# A minibinder against an Oenococcus adenylyltransferase

An arginine on one of the target's helices marked the binding site, where it formed a salt bridge with the starting binder. The target was a probable nicotinate-nucleotide adenylyltransferase from Oenococcus, and the binder was a helical protein of 90 residues. All structures and binding changes here were computed from modelled interfaces, not measured.

Target sequence: MNLLTSLASTKTFVQPKAALDGQKEKHRIGIFGGTFNPIHNGQLIAAEQVCNQLGLDKIYFMPDAILFGGTHKNAVEPSARAEMIRLAIRGNSKFGIELTPIHDGGQQSTYNVLKKISSKHPENEYYLILGAHLIRQISSWDNVSALNKLVHLVAIEEPGVRRVSDFEAIWTYVNWLNISSSDIRSHLRTRQSVRYLIPDAVAAYIADIAEYGLYQGRFS

Starting binder: MDFIELGNLADKLSDRPEEDPSYTKKELTKDLKKAAKKAIKLYKSSDDPNAEAHLKDFIGVVAEIIGMLINMGKNTDGVQKILKKLQKLL

In the starting model, binder helix 3 made most of the contacts, reaching from the target's Arg185 and Arg189 to its loops around Phe68, Thr110 and Trp141. Helix 1 met the target's His133 and Gln137. Each mutant was built on and compared with the template, the best design up to that point. Swaps always refer to binder residues.

## Helix 3 and its neighbours

Introduced into the starting binder, Pro21Phe + Asp57Glu was a predicted setback for binding. Asp57 in helix 3 had formed the salt bridge with the target's Arg189, while Pro21, in a loop, only grazed the target's Arg136 and Gln137. The mutant could not be placed reliably on the target, so neither the longer acid nor the aromatic ring could be singled out. The starting design remained the template.

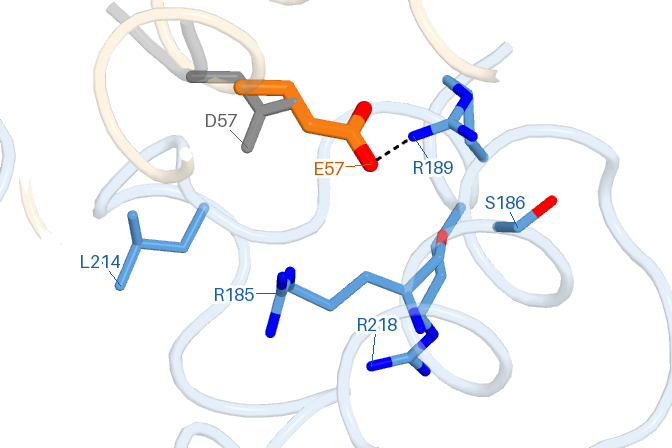
Asp57Glu near the target's Arg185, Ser186, Arg189 and Leu214, with the old side chain gray, the new one orange and target residues blue. Each close-up shows one of several predicted models, with close polar atoms joined by dashes; the discussion ignores those that don't recur across predictions.

The binder with Glu19Arg + Gln87Glu was a stronger predicted hit and became the template. Glu19 in helix 1 had no lasting target contact, but arginine there formed a salt bridge with the target's Glu158 and both packed against and hydrogen-bonded to its His133. Position 87 in helix 4 stayed marginal, brushing the target's Phe68 and now also Thr71 and His72. Placing a positive charge near Glu158 was the likelier source of the gain, though neither swap was tested alone.

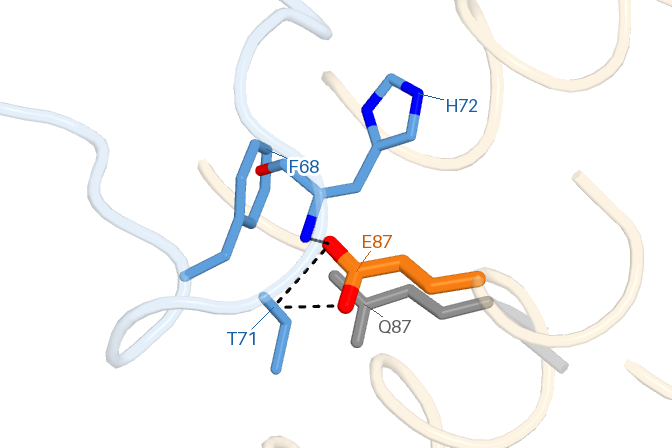
Gln87Glu beside the target's Phe68, Thr71 and His72.

Within the binding region, Ile70Val + Glu87Leu disfavored binding in the model and was dropped. Valine in helix 3 still rested on the target's Gln107 and Gln108, as isoleucine had, and Leu87 only skimmed the target's Gly69 and Gly70. Elsewhere, the binder's Arg19 stopped packing against His133. The contacts at the swapped positions offered little explanation.

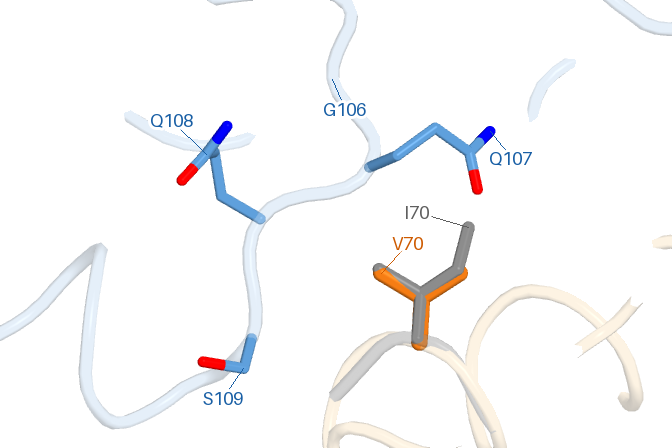
Ile70Val with the target's Gly106, Gln107, Gln108 and Ser109.

The binder bearing Pro21Ala + Ile59Met was predicted to stick about as well as the template, which stayed in place. Alanine gave up proline's faint contact, and methionine in helix 3 traded isoleucine's packing on the target's Phe68 for a light touch on Gly69. The binder's Asp11 lost its salt bridge to Arg189 but took over from Asp15 in hydrogen-bonding to the target's Ser182, while Glu87 gained a bond to the target backbone. These changes may have roughly cancelled.

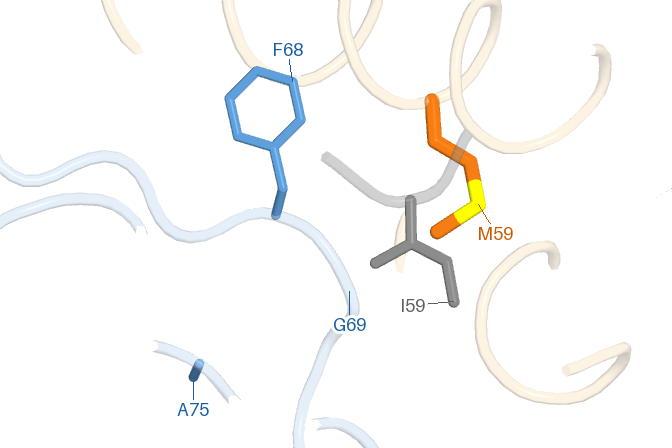
Ile59Met near the target's Phe68, Gly69 and Ala75.

Once introduced, Val61Ile + Gly67Ser improved predicted binding, and both swaps were carried forward. Neither helix 3 position had held a steady contact before. Ile61 just reached the target's Arg185 and Arg189, whereas Ser67 packed against the target's Asp64 and hydrogen-bonded to it, and the binder's Asn71 gained a bond to the same aspartate. A small hydroxyl suits a nearby carboxylate, which made serine the more plausible contributor.

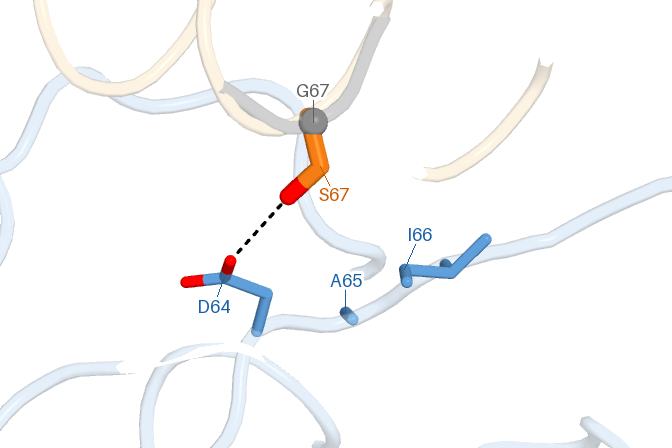
Gly67Ser against the target's Asp64, Ala65 and Ile66.

The binder with Ile61Thr + Gly73Thr came out as a far weaker predicted hit and was discarded. Thr61 lost the light contact with the target's arginines. Thr73, in the loop after helix 3, packed on the target's Trp141 and Asp142, where glycine had hardly made contact. However, the binder's Asn71 lost its bond to the target's Asp64 and exchanged its backbone-to-backbone bond with Thr110 for other bonds to that residue. A branched side chain may have strained a turn that suited glycine, although the swaps were not separated.

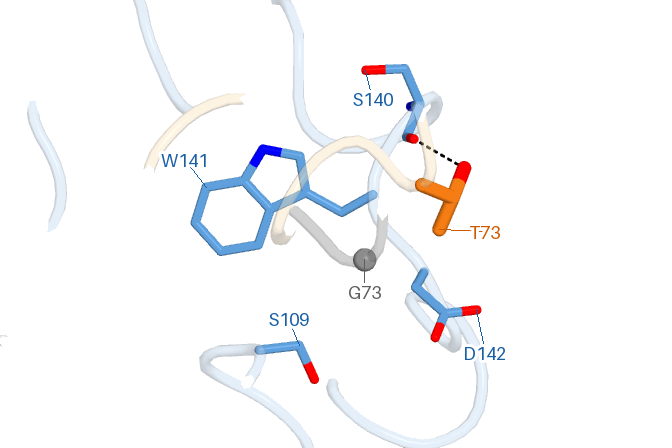
Gly73Thr among the target's Ser109, Ser140, Trp141 and Asp142.

## Helix 1 and the arginine patch

At the interface, Asp11Gln + Ile59Val strongly disfavored predicted binding and was not kept. Asp11 in helix 1 had packed on the target's Ser182 and formed salt bridges with Arg185 and Arg189, while neutral glutamine held no steady contact. Val59 only grazed the target's Phe68. The binder shifted, and its Asn8 and Asp15 lost their hydrogen bonds, though Glu18 found the target's Arg136. Since another mutant had given up the Phe68 packing without a net cost, the missing charge was the likelier cause.

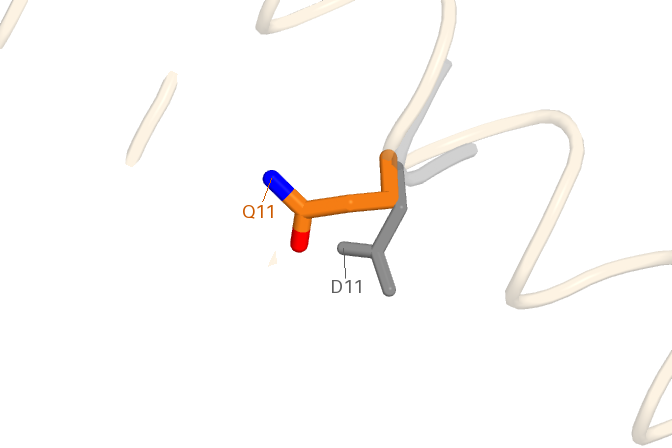
Asp11Gln with the old binder laid onto the new pose, and no target residue near enough to be drawn.

The binder bearing Gly7Ala was expected to stick about as well as the template, which was left unchanged. The added methyl group in helix 1 packed against the target's Arg189, which glycine had scarcely reached, while the binder's Glu87 lost its packing on Gly69. The site evidently had room for alanine, without a clear benefit here.

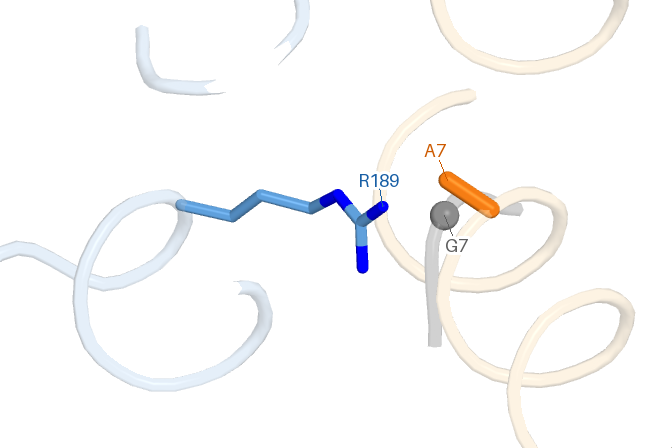
Gly7Ala next to the target's Arg189.

Introduced together, Arg19His + Pro21Leu dealt predicted binding a large setback and went no further. Histidine, shorter and mostly uncharged, lost arginine's salt bridge to the target's Glu158 and only brushed Gln137. Leu21 packed on Gln137, but the binder's Asn8 and Asp11 lost their bonds to the target's arginines. This suggested that Arg19 helped hold helix 1 in position, although leucine could also have displaced it.

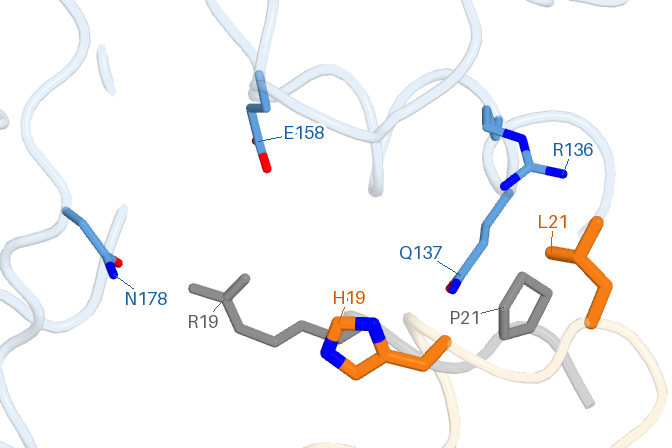
Arg19His + Pro21Leu with the target's Arg136, Gln137, Glu158 and Asn178.

The binder with Asn8Asp + Asp15Asn was a weaker hit by prediction, so the template stood. The pair moved a negative charge along helix 1. Asp8 kept the hydrogen bond to the target's Ser186 and turned the one to Arg189 into a salt bridge, while Asn15 still bonded to Ser182. The local contacts therefore did not explain the loss. Farther away, the binder's Asn71 lost its bond to the target's Asp64 and rearranged against Thr110.

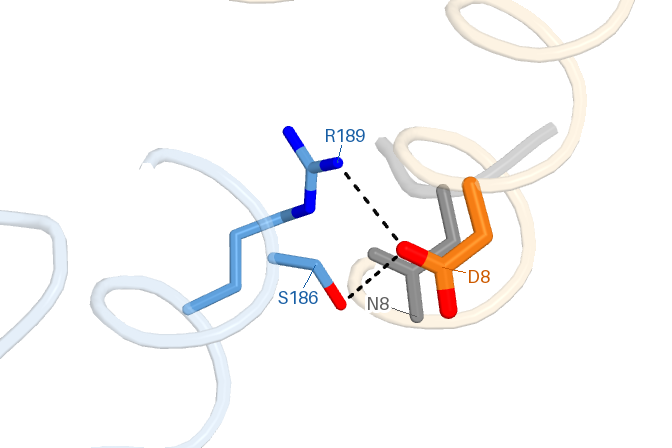
Asn8Asp facing the target's Ser186 and Arg189.

## The Thr110 loop and the His133 helix

Near the end of helix 3, Asn71Ser disfavored modelled binding and was set aside. Serine preserved the backbone hydrogen bonds to the target's Thr110 but lacked asparagine's bond to the target's Asp64, presumably because it was shorter. New packing of the binder's Ser67 on the target's Ile66 apparently did not compensate in this template.

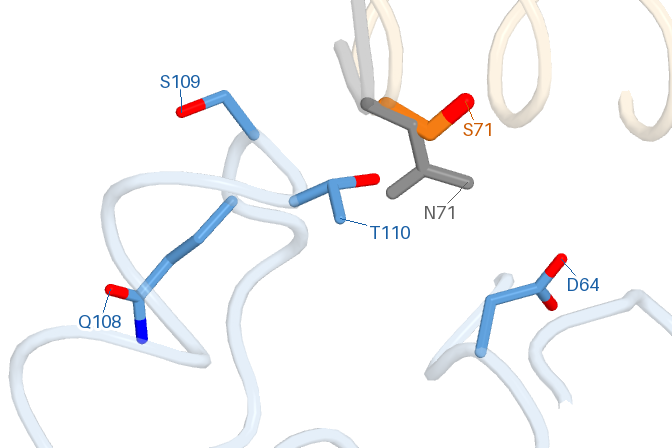
Asn71Ser near the target's Asp64, Gln108, Ser109 and Thr110.

The binder bearing Pro17Tyr was predicted to stick better than the template and replaced it. The contacts did not show why: proline's backbone had hydrogen-bonded to the target's Gln137, and tyrosine only brushed that residue. Removing proline may have let this end of helix 1 settle differently. In the new template, the binder's Asn71 no longer showed its bond to the target's Asp64.

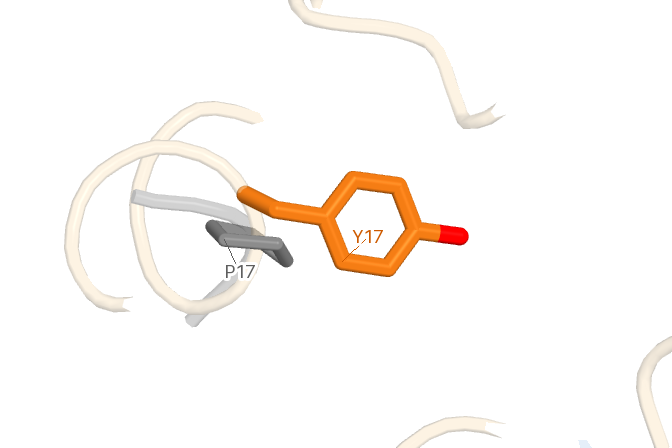
Pro17Tyr, with no target residue close enough to be drawn.

Introduced into this template, Glu18Ser + Asn71Gln was a major predicted setback and was rejected. Glu18 in helix 1 had hydrogen-bonded to the target's His133 and lain against His133 and Leu134, but serine kept only the backbone bond to Gln137. Gln71 retained the Thr110 bonds and reached the target's Asp64. The visible losses pointed to position 18, and a bond to Asp64 was not enough to rescue the pair.

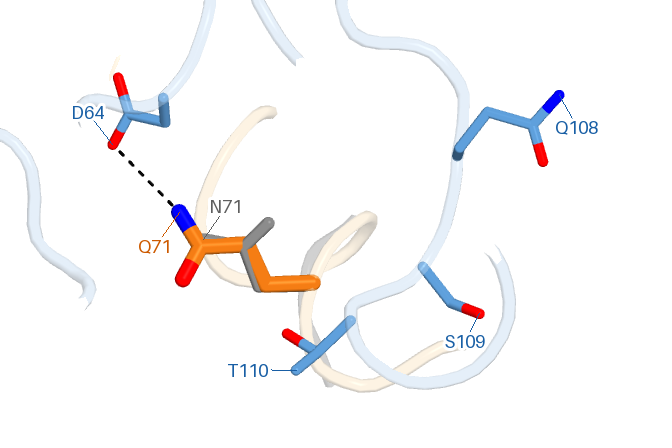
Asn71Gln with the target's Asp64, Gln108, Ser109 and Thr110.

The binder with Arg19Asp + Ala53Glu made a weaker predicted hit and was also dropped. Aspartate lost the salt bridge to the target's Glu158 and the packing on His133, and the neighbouring Glu18 let go of His133 too. Glu53 in helix 3 lost alanine's slight contact with the target's Leu214. An acid near Glu158 was probably a poor match, consistent with the earlier results at position 19.

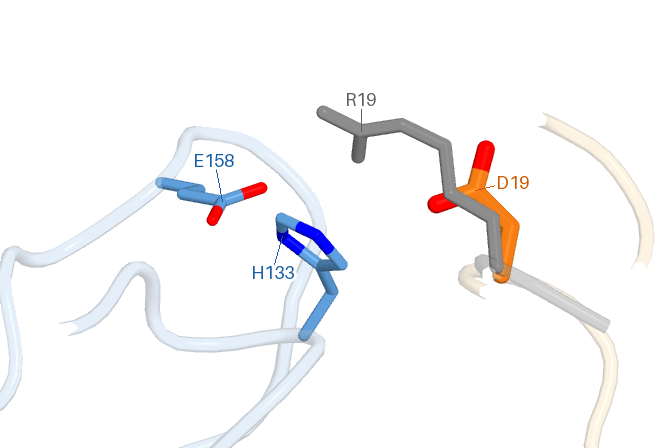
Arg19Asp near the target's His133 and Glu158.

## Contacts across both helices

Within the binding region, Asn8Asp + Glu64Asp had a neutral influence on predicted binding, leaving the template as it was. Asp8 again engaged the target's Ser186 and Arg189. The shorter acid at binder position 64 stayed against the target's Thr35 but lost Asn37 and switched its salt bridge from Arg185 to Arg81. A second arginine within reach may have softened the change, though a gain from one swap could have masked a loss from the other.

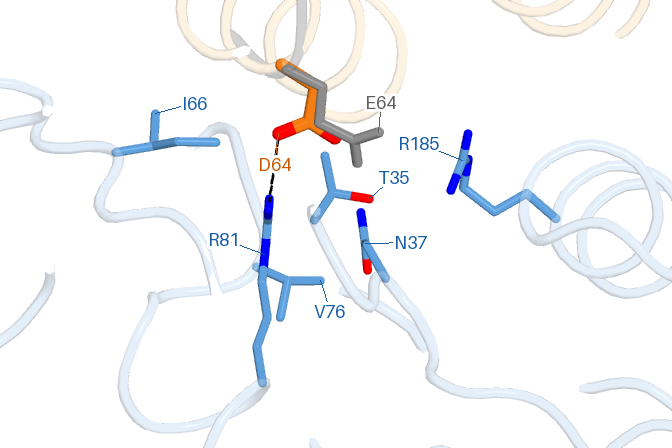
Glu64Asp among the target's Thr35, Asn37, Arg81 and Arg185.

The binder bearing Glu18Leu was computed to stick less well than the template and was not retained. Leucine could not hydrogen-bond to the target's His133 and made only glancing contact with His133, Leu134 and Gln137. The binder shifted, and its Ile4, Asn8 and Asp11 lost their hold on the target's Arg189. This single swap isolated a role for Glu18, whose length and polar tip together seemed to help seat helix 1.

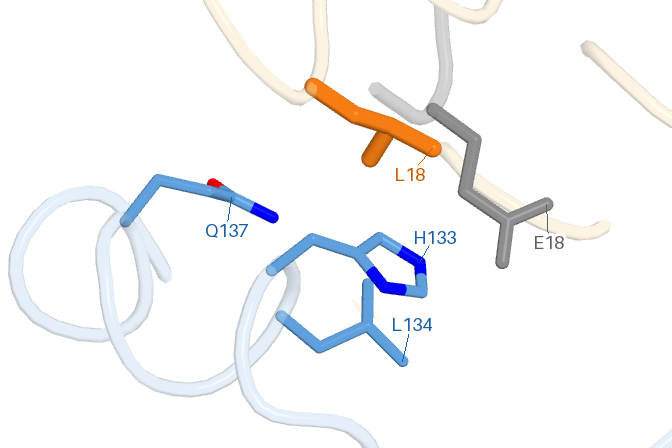
Glu18Leu beside the target's His133, Leu134 and Gln137.

Introduced as a pair, Gly7Ala + Asn71Ser was an improvement for predicted binding and gave a new template. Ala7 packed on the target's Arg189, and Ser71 kept the backbone bonds to Thr110, although the binder's Glu18 lost its His133 bond and Ile59 its Phe68 packing. On an earlier template, these swaps had separately been neutral and unfavorable. Asn71 now had no bond to the target's Asp64 to lose, which may have made serine less costly, but the contacts did not fully explain the gain.

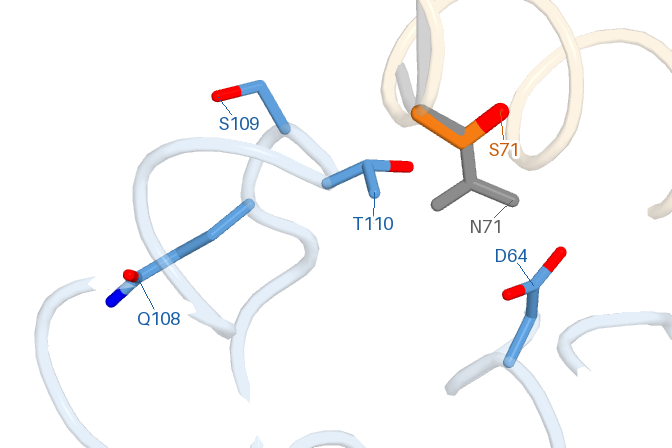
Asn71Ser by the target's Asp64, Gln108, Ser109 and Thr110.

The binder with Asn8Leu + His54Arg was a much weaker predicted hit, and the template was retained. Leu8 could not replace asparagine's hydrogen bond to the target's Arg189, and Arg54 in helix 3 lost histidine's packing on the target's Leu214. The binder's Ile4 and Asp15 also lost their contacts. Either swap could have contributed, one by removing a polar partner and the other by adding positive charge near an arginine-rich surface.

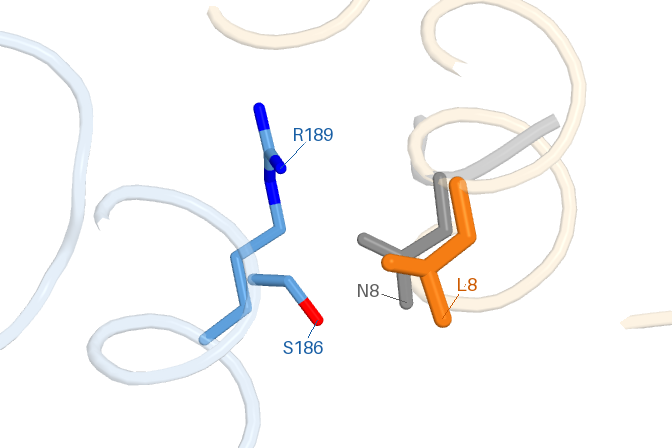
Asn8Leu near the target's Ser186 and Arg189.

## What the target favored

The best design carried Gly7Ala + Pro17Tyr + Glu19Arg + Val61Ile + Gly67Ser + Asn71Ser + Gln87Glu. It was predicted to bind far better than the starting design, with a confidently modelled interface.

Final binder: MDFIELANLADKLSDRYERDPSYTKKELTKDLKKAAKKAIKLYKSSDDPNAEAHLKDFIGIVAEIISMLISMGKNTDGVQKILKKLEKLL

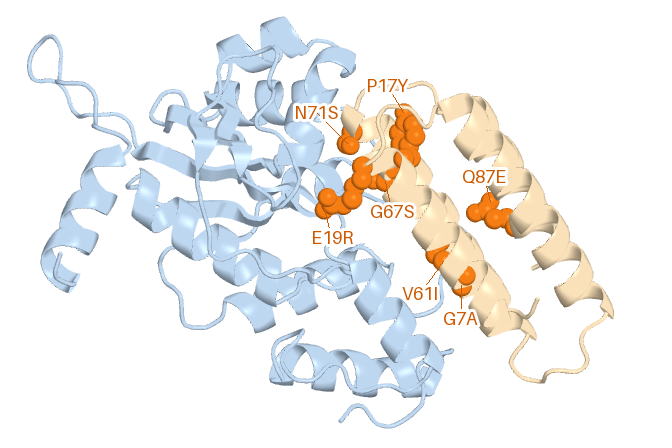
The final complex, with the target pale blue, the binder pale orange and side chains that differ from the start as orange spheres.

The predictions favored acids facing the target's Arg185 and Arg189, supplied by the binder's Asp11, Asp57 and Glu64. Around them, binder Asn8 and Asp15 provided hydrogen bonds, Ile4 and Ala7 packed on Arg189, and Ala53 and His54 covered the target's Leu214. At the other end of helix 1, the models preferred a long acid at position 18, against the target's Leu134, and arginine at 19, paired with the target's Glu158.

Along helix 3, the favored design offered a small hydroxyl at 67 to the target's Asp64 and isoleucine at 70 to its Gln107 and Gln108. Binder positions 71 and 72 made backbone bonds to the target's Thr110 and Asp142, with Met72 lying on Trp141. The preferred side chain at 71 depended on the rest of the binder, and tyrosine beat proline at 17 without a direct contact to explain it.

The clearest swap to avoid was leucine at 18. Paired swaps also argued, less directly, against removing the charge at 11, replacing Arg19, putting leucine at 8 or arginine at 54, and giving Gly73 a branched side chain. New local contacts often failed to improve predicted binding when established ones were lost elsewhere.